Scientist: What surface does this minibinder cover on its target, a reverse transcriptase zinc-binding domain-containing protein from Paniceae?

The target sequence is: MQLDSYNCELCILQKVEKVSHLFFGCNFAKRCWNTIGISYTSTRTPQQIIRQVRNRLGLPFAMEIILLMTWSIWKMRNAWMFNNEDPTVERCKLTFIQEFSMLRHRAKPRHLPMMEVWEQSQDTYP

The starting binder is: DFKKMKKIEMKLFEGMYNLAQDVLAELDEERDEDDEDSKKRQESIILLFLEAMVDVQPFMLKIFKFFKKEEKKKKKKQ

Backbone model:
Amino acid sequence: MQLDSYNCELCILQKVEKVSHLFFGCNFAKRCWNTIGISYTSTRTPQQIIRQVRNRLGLPFAMEIILLMTWSIWKMRNAWMFNNEDPTVERCKLTFIQEFSMLRHRAKPRHLPMMEVWEQSQDTYP
Amino acid sequence: DFKKMKKIEMKLFEGMYNLAQDVLAELDEERDEDDEDSKKRQESIILLFLEAMVDVQPFMLKIFKFFKKEEKKKKKKQ
Repeated sequence: MQLDSYNCELCILQKVEKVSHLFFGCNFAKRCWNTIGISYTSTRTPQQIIRQVRNRLGLPFAMEIILLMTWSIWKMRNAWMFNNEDPTVERCKLTFIQEFSMLRHRAKPRHLPMMEVWEQSQDTYP
Repeated sequence: DFKKMKKIEMKLFEGMYNLAQDVLAELDEERDEDDEDSKKRQESIILLFLEAMVDVQPFMLKIFKFFKKEEKKKKKKQ
């Protein structure tokens, strides 16, 4: 069943959401990924999409970026479901950027210069 | 208290996220672009995280609905 055309409202109210829909398939999720310049073939499996995104990022910290974006999407949907706070793509991007700075605390020193460059490039895109 | 339950729920999911990031960091030395097994392990960590989030959500929703019902009962008695 394809739920992305209904803004995920029915999905939240009635059923447990699947990984593919929640993080990749719904329009909100796709728009969030677009804020960091990422698009994918949303009809593929989650594993195929993760690999596609990893390859498109082409960064040594790509998997951390993927995990962070899915976490950011989750937080936006959780706030909507439990607090009636409308999720916005802009708020998702802001959350992502704020949390990305925290990833540098986990990173090997050799990755830090590229992480800073990549982070700054995200500040100049909508 | 309802606000406290929301905080506990978010701490659980944040803890799951932080654990997944720590595991990825531990595997960082295995990041060989030419090593298919390394790529699959890293992808598996992300998939496990996403699946866990989806699996835990129905339980947390049930707890949320329970506390909303108890809050309404308190208001009726008062």

Colleague: It covers a mostly helical face with a hydrophobic middle, including target F23, L67, W71 and W74. Target F82 lies toward one end, and the basic R51, R54, R106 and R110 line the rim. The binder lays two helices across it. All structures and binding effects here are computed rather than measured. Each variant changes the incumbent, the best binder so far.

Scientist: I'm curious whether F13W+Q21T+D28I holds the target more firmly than the starting design does.

Colleague: No, less firmly, by prediction. All three sit in helix 1. Binder Q21 hydrogen-bonds to the backbone of target E64 and lies against L67, L103 and R106, whereas the shorter threonine only grazes R106. D28I gives up a salt bridge to target R110 and a hydrogen bond to H111. The tryptophan adds contact with target K75 and N78, apparently too little to compensate.

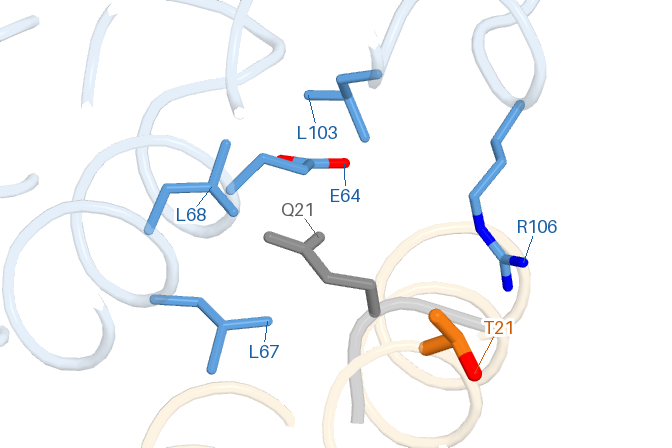
Q21T beside target E64, L67, L103 and R106, with the old side chain gray, the new one orange and target residues blue. These views use one predicted model apiece and draw its polar contacts as dashes; a bond that most other predictions lack is treated as absent in the text.

Scientist: Which way does A20M+A25F+L50Q+L61V shift affinity?

Colleague: Sharply downward, the prediction says. The variant has no reliable modelled placement, so only the old contacts offer clues. Binder L50, in helix 2, nestles among target V19, F23, F24 and T70. Burying a polar amide in that greasy pocket is plausibly costly, though the other changes may share the blame.

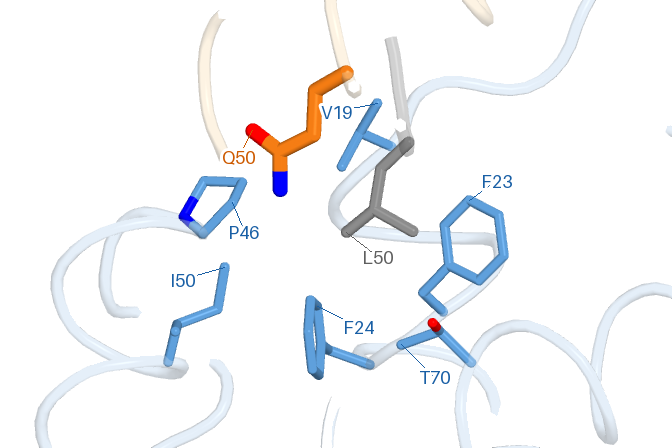
L50Q, with the variant laid onto the incumbent's pose, among target V19, F23, F24 and T70.

Scientist: Before I order E36W+L50F+M53G+Q57H, does it hurt binding?

Colleague: Yes, predicted binding suffers badly, and again the placement is uncertain. In the incumbent, binder M53 rests against target F23, W71 and W74, and binder Q57 also meets W74. Glycine removes the methionine side chain and tends to loosen a helix, while a rigid phenylalanine may crowd the pocket that binder L50 fills. Both explanations are inferences.

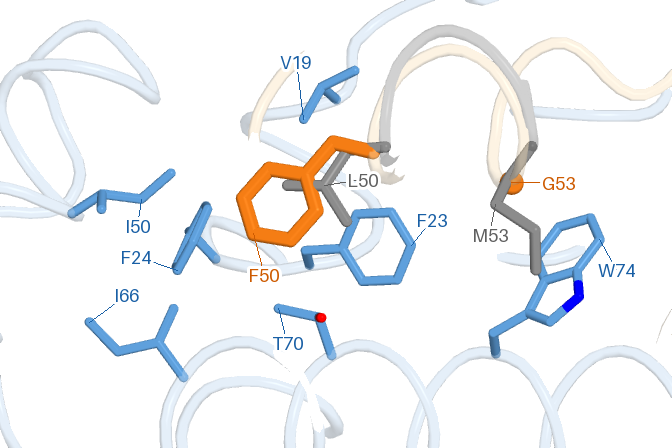
L50F and M53G with target V19, F23, F24, T70 and W74.

Scientist: Suppose Y17F+E43Y+V54I goes in. What happens?

Colleague: Probably little change in computed binding. Phenylalanine at binder 17 still meets target L67, L68 and W71, so the hydroxyl looks dispensable. E43Y loses a salt bridge to target R51 and a hydrogen bond to Q47, but lies along I50, R51, R54 and M63. V54I reaches further, to target V19, L22 and W74. Gains and losses may cancel, and the incumbent stays.

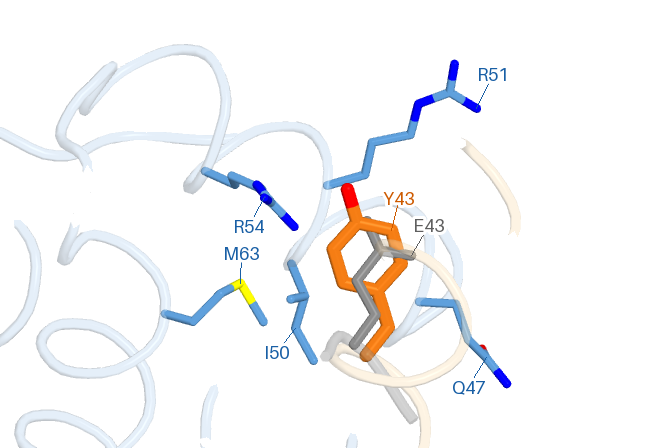
E43Y with target Q47, I50, R51, R54 and M63.

Scientist: Does Q21A+R31Q+L50M leave the target more firmly bound?

Colleague: No, about as firmly in the prediction. Methionine at binder 50 keeps the leucine's pocket contacts and adds target I50, suggesting that a flexible hydrophobic chain suits this site. The helix 1 changes drop hydrogen bonds to the backbone of target E64 and P60, so those bonds seem inessential in this combination.

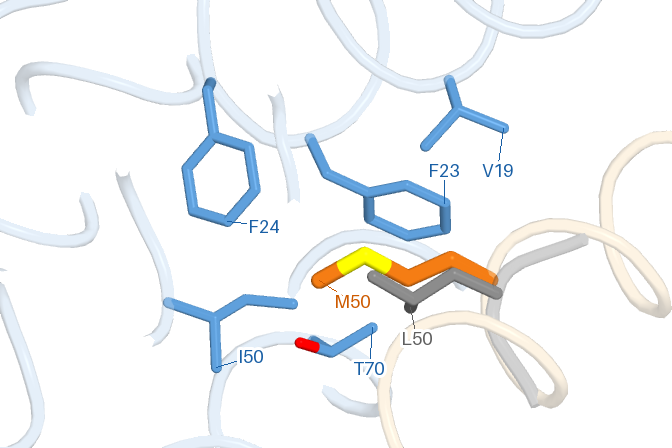
L50M among target V19, F23, F24, I50 and T70.

Scientist: Predict the direction for F13R+K40R+F49Q.

Colleague: Neither; modelled affinity is roughly unchanged. Binder 13 leaves target W71 and W74 for F82, F49Q keeps only target L67, and K40R brings positive charge close to target R51 and R54. But the binder shifts, and its M16 settles against both tryptophans, which may make up for the lost rings.

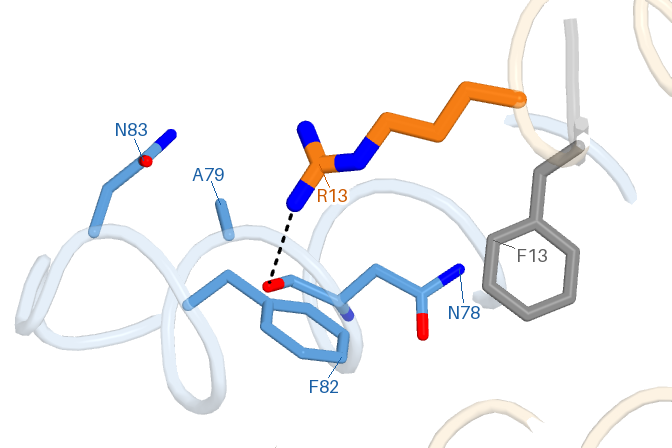
F13R, with the old binder laid onto the new pose, near target N78, A79, F82 and N83.

Scientist: Would E9Q+L47Y+L61Y+F64W do any harm if I ordered it?

Colleague: No, it's predicted to be essentially neutral. Far along helix 2, the new tyrosine at 61 touches target M81 and F82, and the tryptophan also leans on F82. Meanwhile E9Q slips back from that ring, and L47Y keeps target P46 and Q47 but loses I50. The extra aromatic bulk brings no evident net gain.

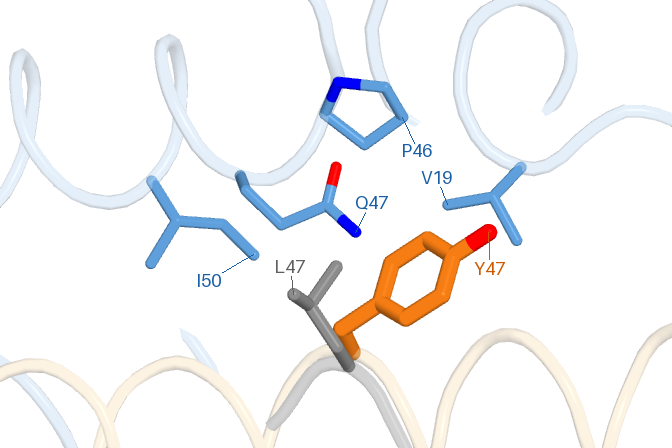
L47Y with target V19, P46, Q47 and I50.

Scientist: What would become of binding with F13E+E43N+L47F?

Colleague: Little change is expected. Glutamate at binder 13 lies against target W71 and K75, and binder M16 again covers the tryptophans. E43N trades its old contacts for a hydrogen bond to target R54. L47F stays hydrophobic, exchanging target I50 for V19. Each loss seems to find some replacement.

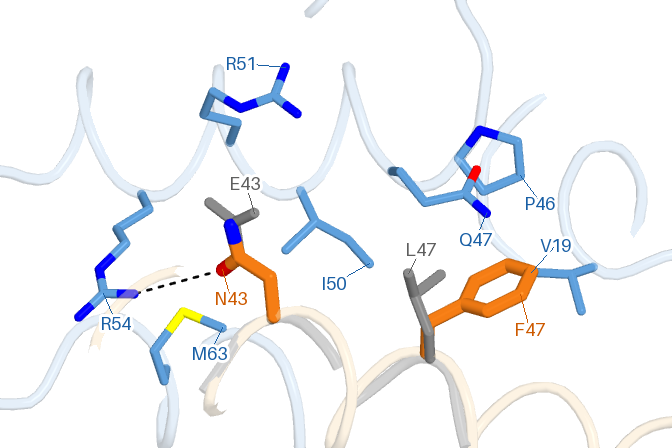
E43N and L47F with target V19, P46, Q47, R51 and R54.

Scientist: Is the grip any firmer with E9K+F13N+E43S?

Colleague: No, the predicted grip is weaker. Lysine at binder 9 still touches target F82, but the asparagine hardly reaches target W71 and W74, and the serine loses the links to target Q47 and R51. Both positions tolerate other substitutions, so thinning both patches together may be the trouble, though no change is isolated.

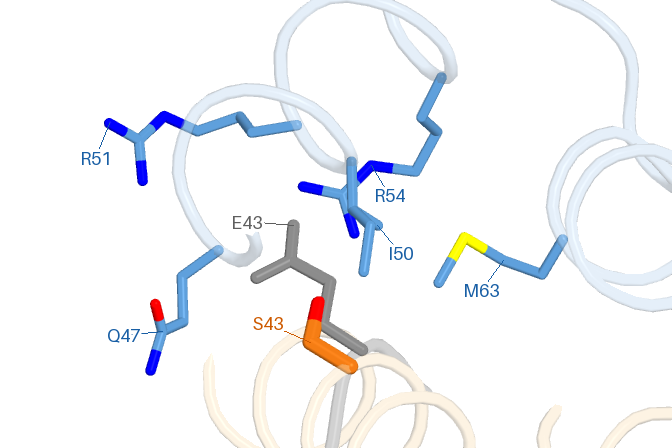
E43S with target Q47, I50, R51, R54 and M63.

Scientist: Where does Y17F+N18G+E43D+L47D move affinity?

Colleague: Downward; computed affinity drops. Binder L47 covers target P46, Q47 and I50, which aspartate only skims. Since aromatics are tolerated there, a short charged group probably suits that patch poorly. N18G also removes a hydrogen bond to target R106. Y17F keeps its contacts, and E43D finds a salt bridge with target R54.

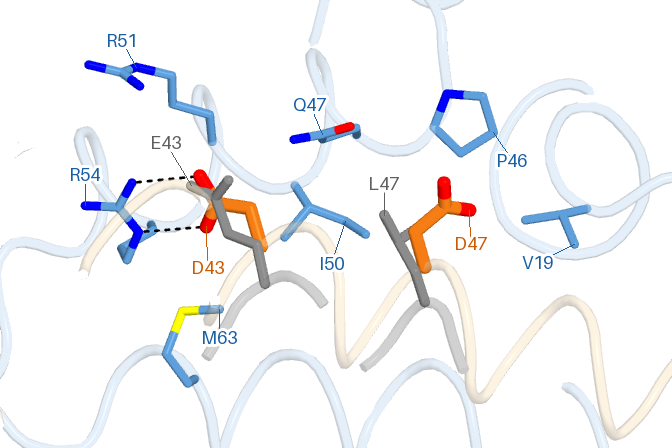
E43D and L47D with target P46, Q47, I50, R51 and R54.

Scientist: Before E9L+A20K+D32E+I45L goes on the order sheet, does it hurt?

Colleague: No, it's predicted to help, and all four changes carry forward into a new incumbent. In helix 1, alanine 20 touches only target L67. Lysine stretches its hydrocarbon stem along target L67 and W71 and ends in a salt bridge with E99. Binder D32 has no steady partner, while the longer glutamate pairs with target K108 and R110. The leucines make little or no contact, so the new charge pairs are the likeliest cause, although binder M16 also moves onto the target tryptophans.

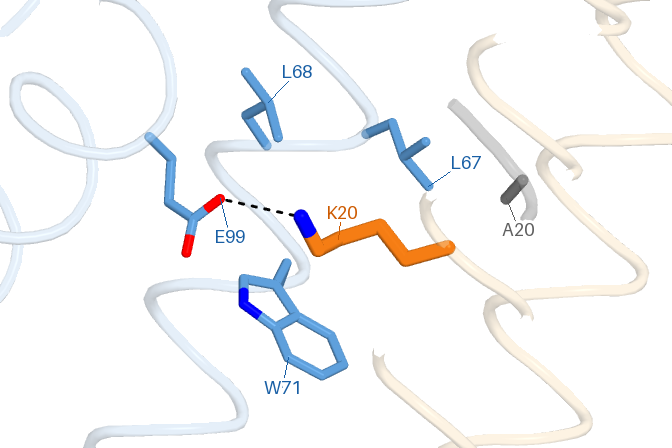
A20K with target L67, L68, W71 and E99.

Scientist: Suppose that incumbent takes on F13I+L24V+L47F.

Colleague: Its modelled binding hardly moves. Binder F13, now against target W74, N78 and F82, becomes an isoleucine that just brushes W71. L24V keeps target L103 but loses E64 and L67, while L47F adds target V19. The contacts don't explain why those losses cost so little.

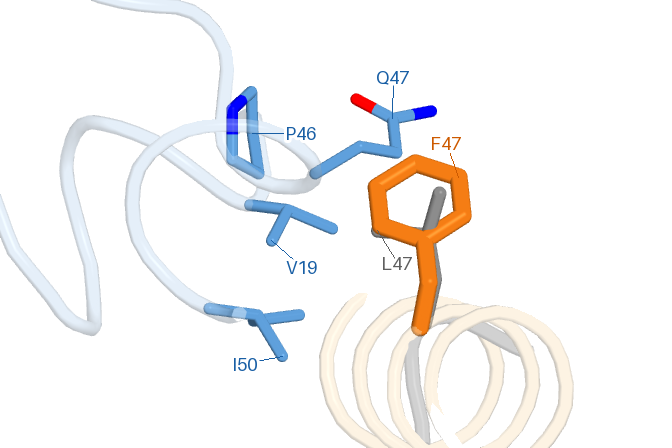
L47F with target V19, P46, Q47 and I50.

Scientist: I wonder whether Q21E+K39R+E43K binds more firmly than the incumbent.

Colleague: No, just as firmly, as predicted. E43K replaces salt bridges to target R51 and R54 with a like charge near R51, though its stem meets Q47 and I50. K39R stays against target R54. Q21E gains a salt bridge to target R106, despite sitting near E99, and may offset the loss.

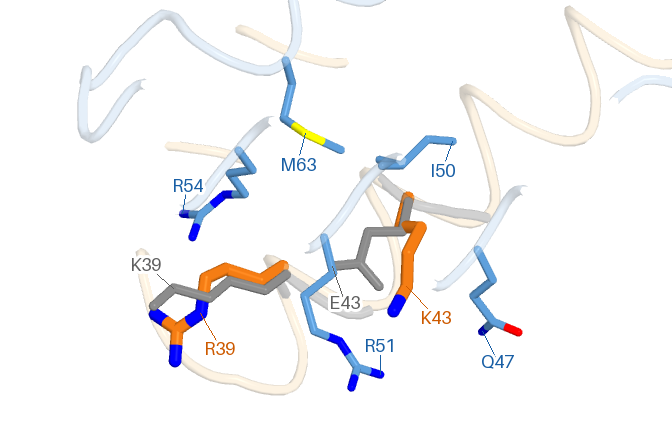
E43K and K39R with target Q47, I50, R51 and R54.

Scientist: Which direction do you expect for L27H+M53Y+V54E+M60Q?

Colleague: Downward; affinity is expected to fall. Binder M53 fits among target F23, T70, W71 and W74, but tyrosine retains only F23 and W74. V54E loses target K18, and M60Q loses W74. New hydrogen bonds, from the histidine to target E64 and the glutamine to N78, apparently don't repay the lost hydrophobic packing.

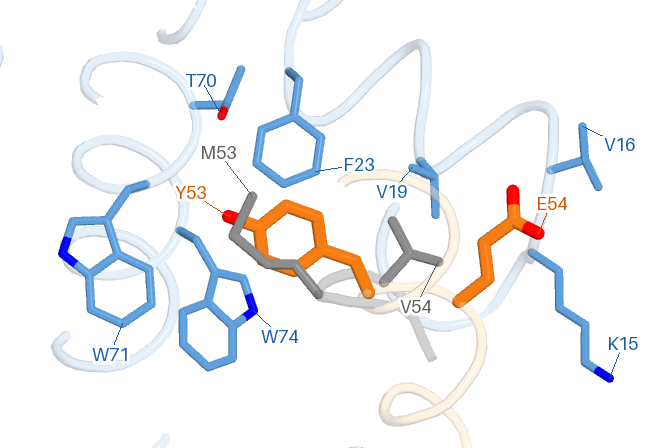
M53Y and V54E with target V19, F23, T70, W71 and W74.

Scientist: If I order Y17F+E43Y+S44D+E51Q, does binding suffer?

Colleague: No, the computed effect is about neutral. Tyrosine at binder 43 again swaps charge pairing for broad contact, here with target Q47, I50, R51, R54 and M63, plausibly an even trade. Y17F keeps target W71, E51Q settles against target V19, and binder 44 has no steady partner either way.

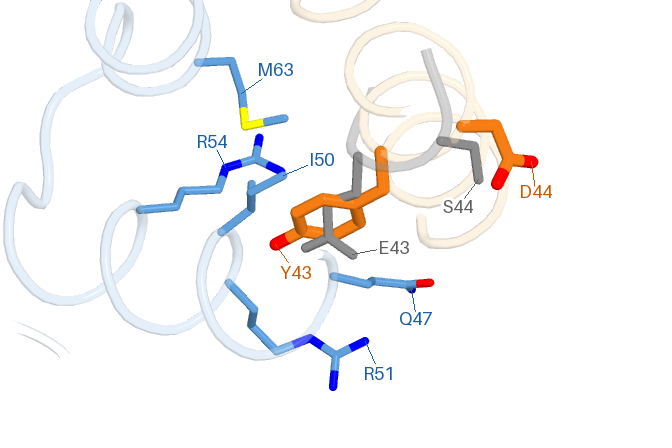
E43Y and S44D with target Q47, I50, R51, R54 and M63.

Scientist: Suppose Q57R+P58A+L61I is introduced. What follows?

Colleague: Predicted binding improves, and these helix 2 changes are kept. Binder Q57 hydrogen-bonds to target N78 and touches M81. Arginine keeps that bond, lies along target W74 and R77, and hydrogen-bonds to the R77 backbone despite the like charge. L61I preserves contact with target M81 and F82. Binder 58 makes no steady contact, but replacing proline may stabilize the helix, so the arginine can't take sole credit.

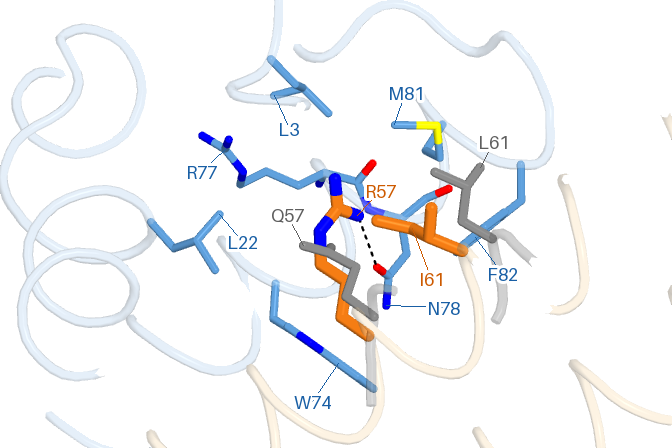
Q57R and L61I with target W74, R77, N78, M81 and F82.

Scientist: Which design comes out best overall?

Colleague: The one carrying E9L+A20K+D32E+I45L+Q57R+P58A+L61I, predicted to bind far better than the start, with a confidently modelled interface.

Its sequence is: DFKKMKKILMKLFEGMYNLKQDVLAELDEEREEDDEDSKKRQESLILLFLEAMVDVRAFMIKIFKFFKKEEKKKKKKQ

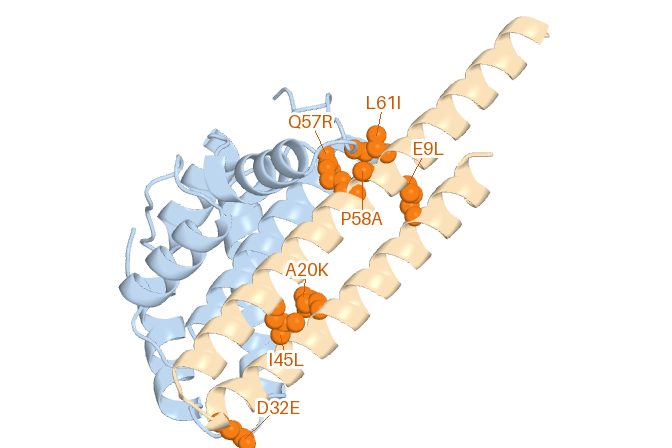
The whole final complex, with the target pale blue, the binder pale orange and side chains that differ from the start as orange spheres.

Scientist: So what does this target want from a binder?

Colleague: The predictions favor a nonaromatic hydrophobic center on helix 2: leucine or methionine at binder 50 for the pocket around target F23, and methionine at 53 against W71 and W74. Binder F13, M16, Y17 and F49 surround those tryptophans, binder L24 and I46 cover target L67, and binder M60, I61 and F64 cover target F82.

At the edges, they favor long charged side chains: lysine at binder 20 for target E99, glutamate at 32 for target R110, and arginine at 57 for target W74, R77 and N78, with alanine following it. Each of those is supported only as part of a group. Binder 13 and 43 accept varied chemistry, and 47 accepts large hydrophobic or aromatic groups.

The predictions disfavor combinations that put glutamine or phenylalanine at binder 50, glycine or tyrosine at 53, aspartate at 47, or small polar residues at both 13 and 43.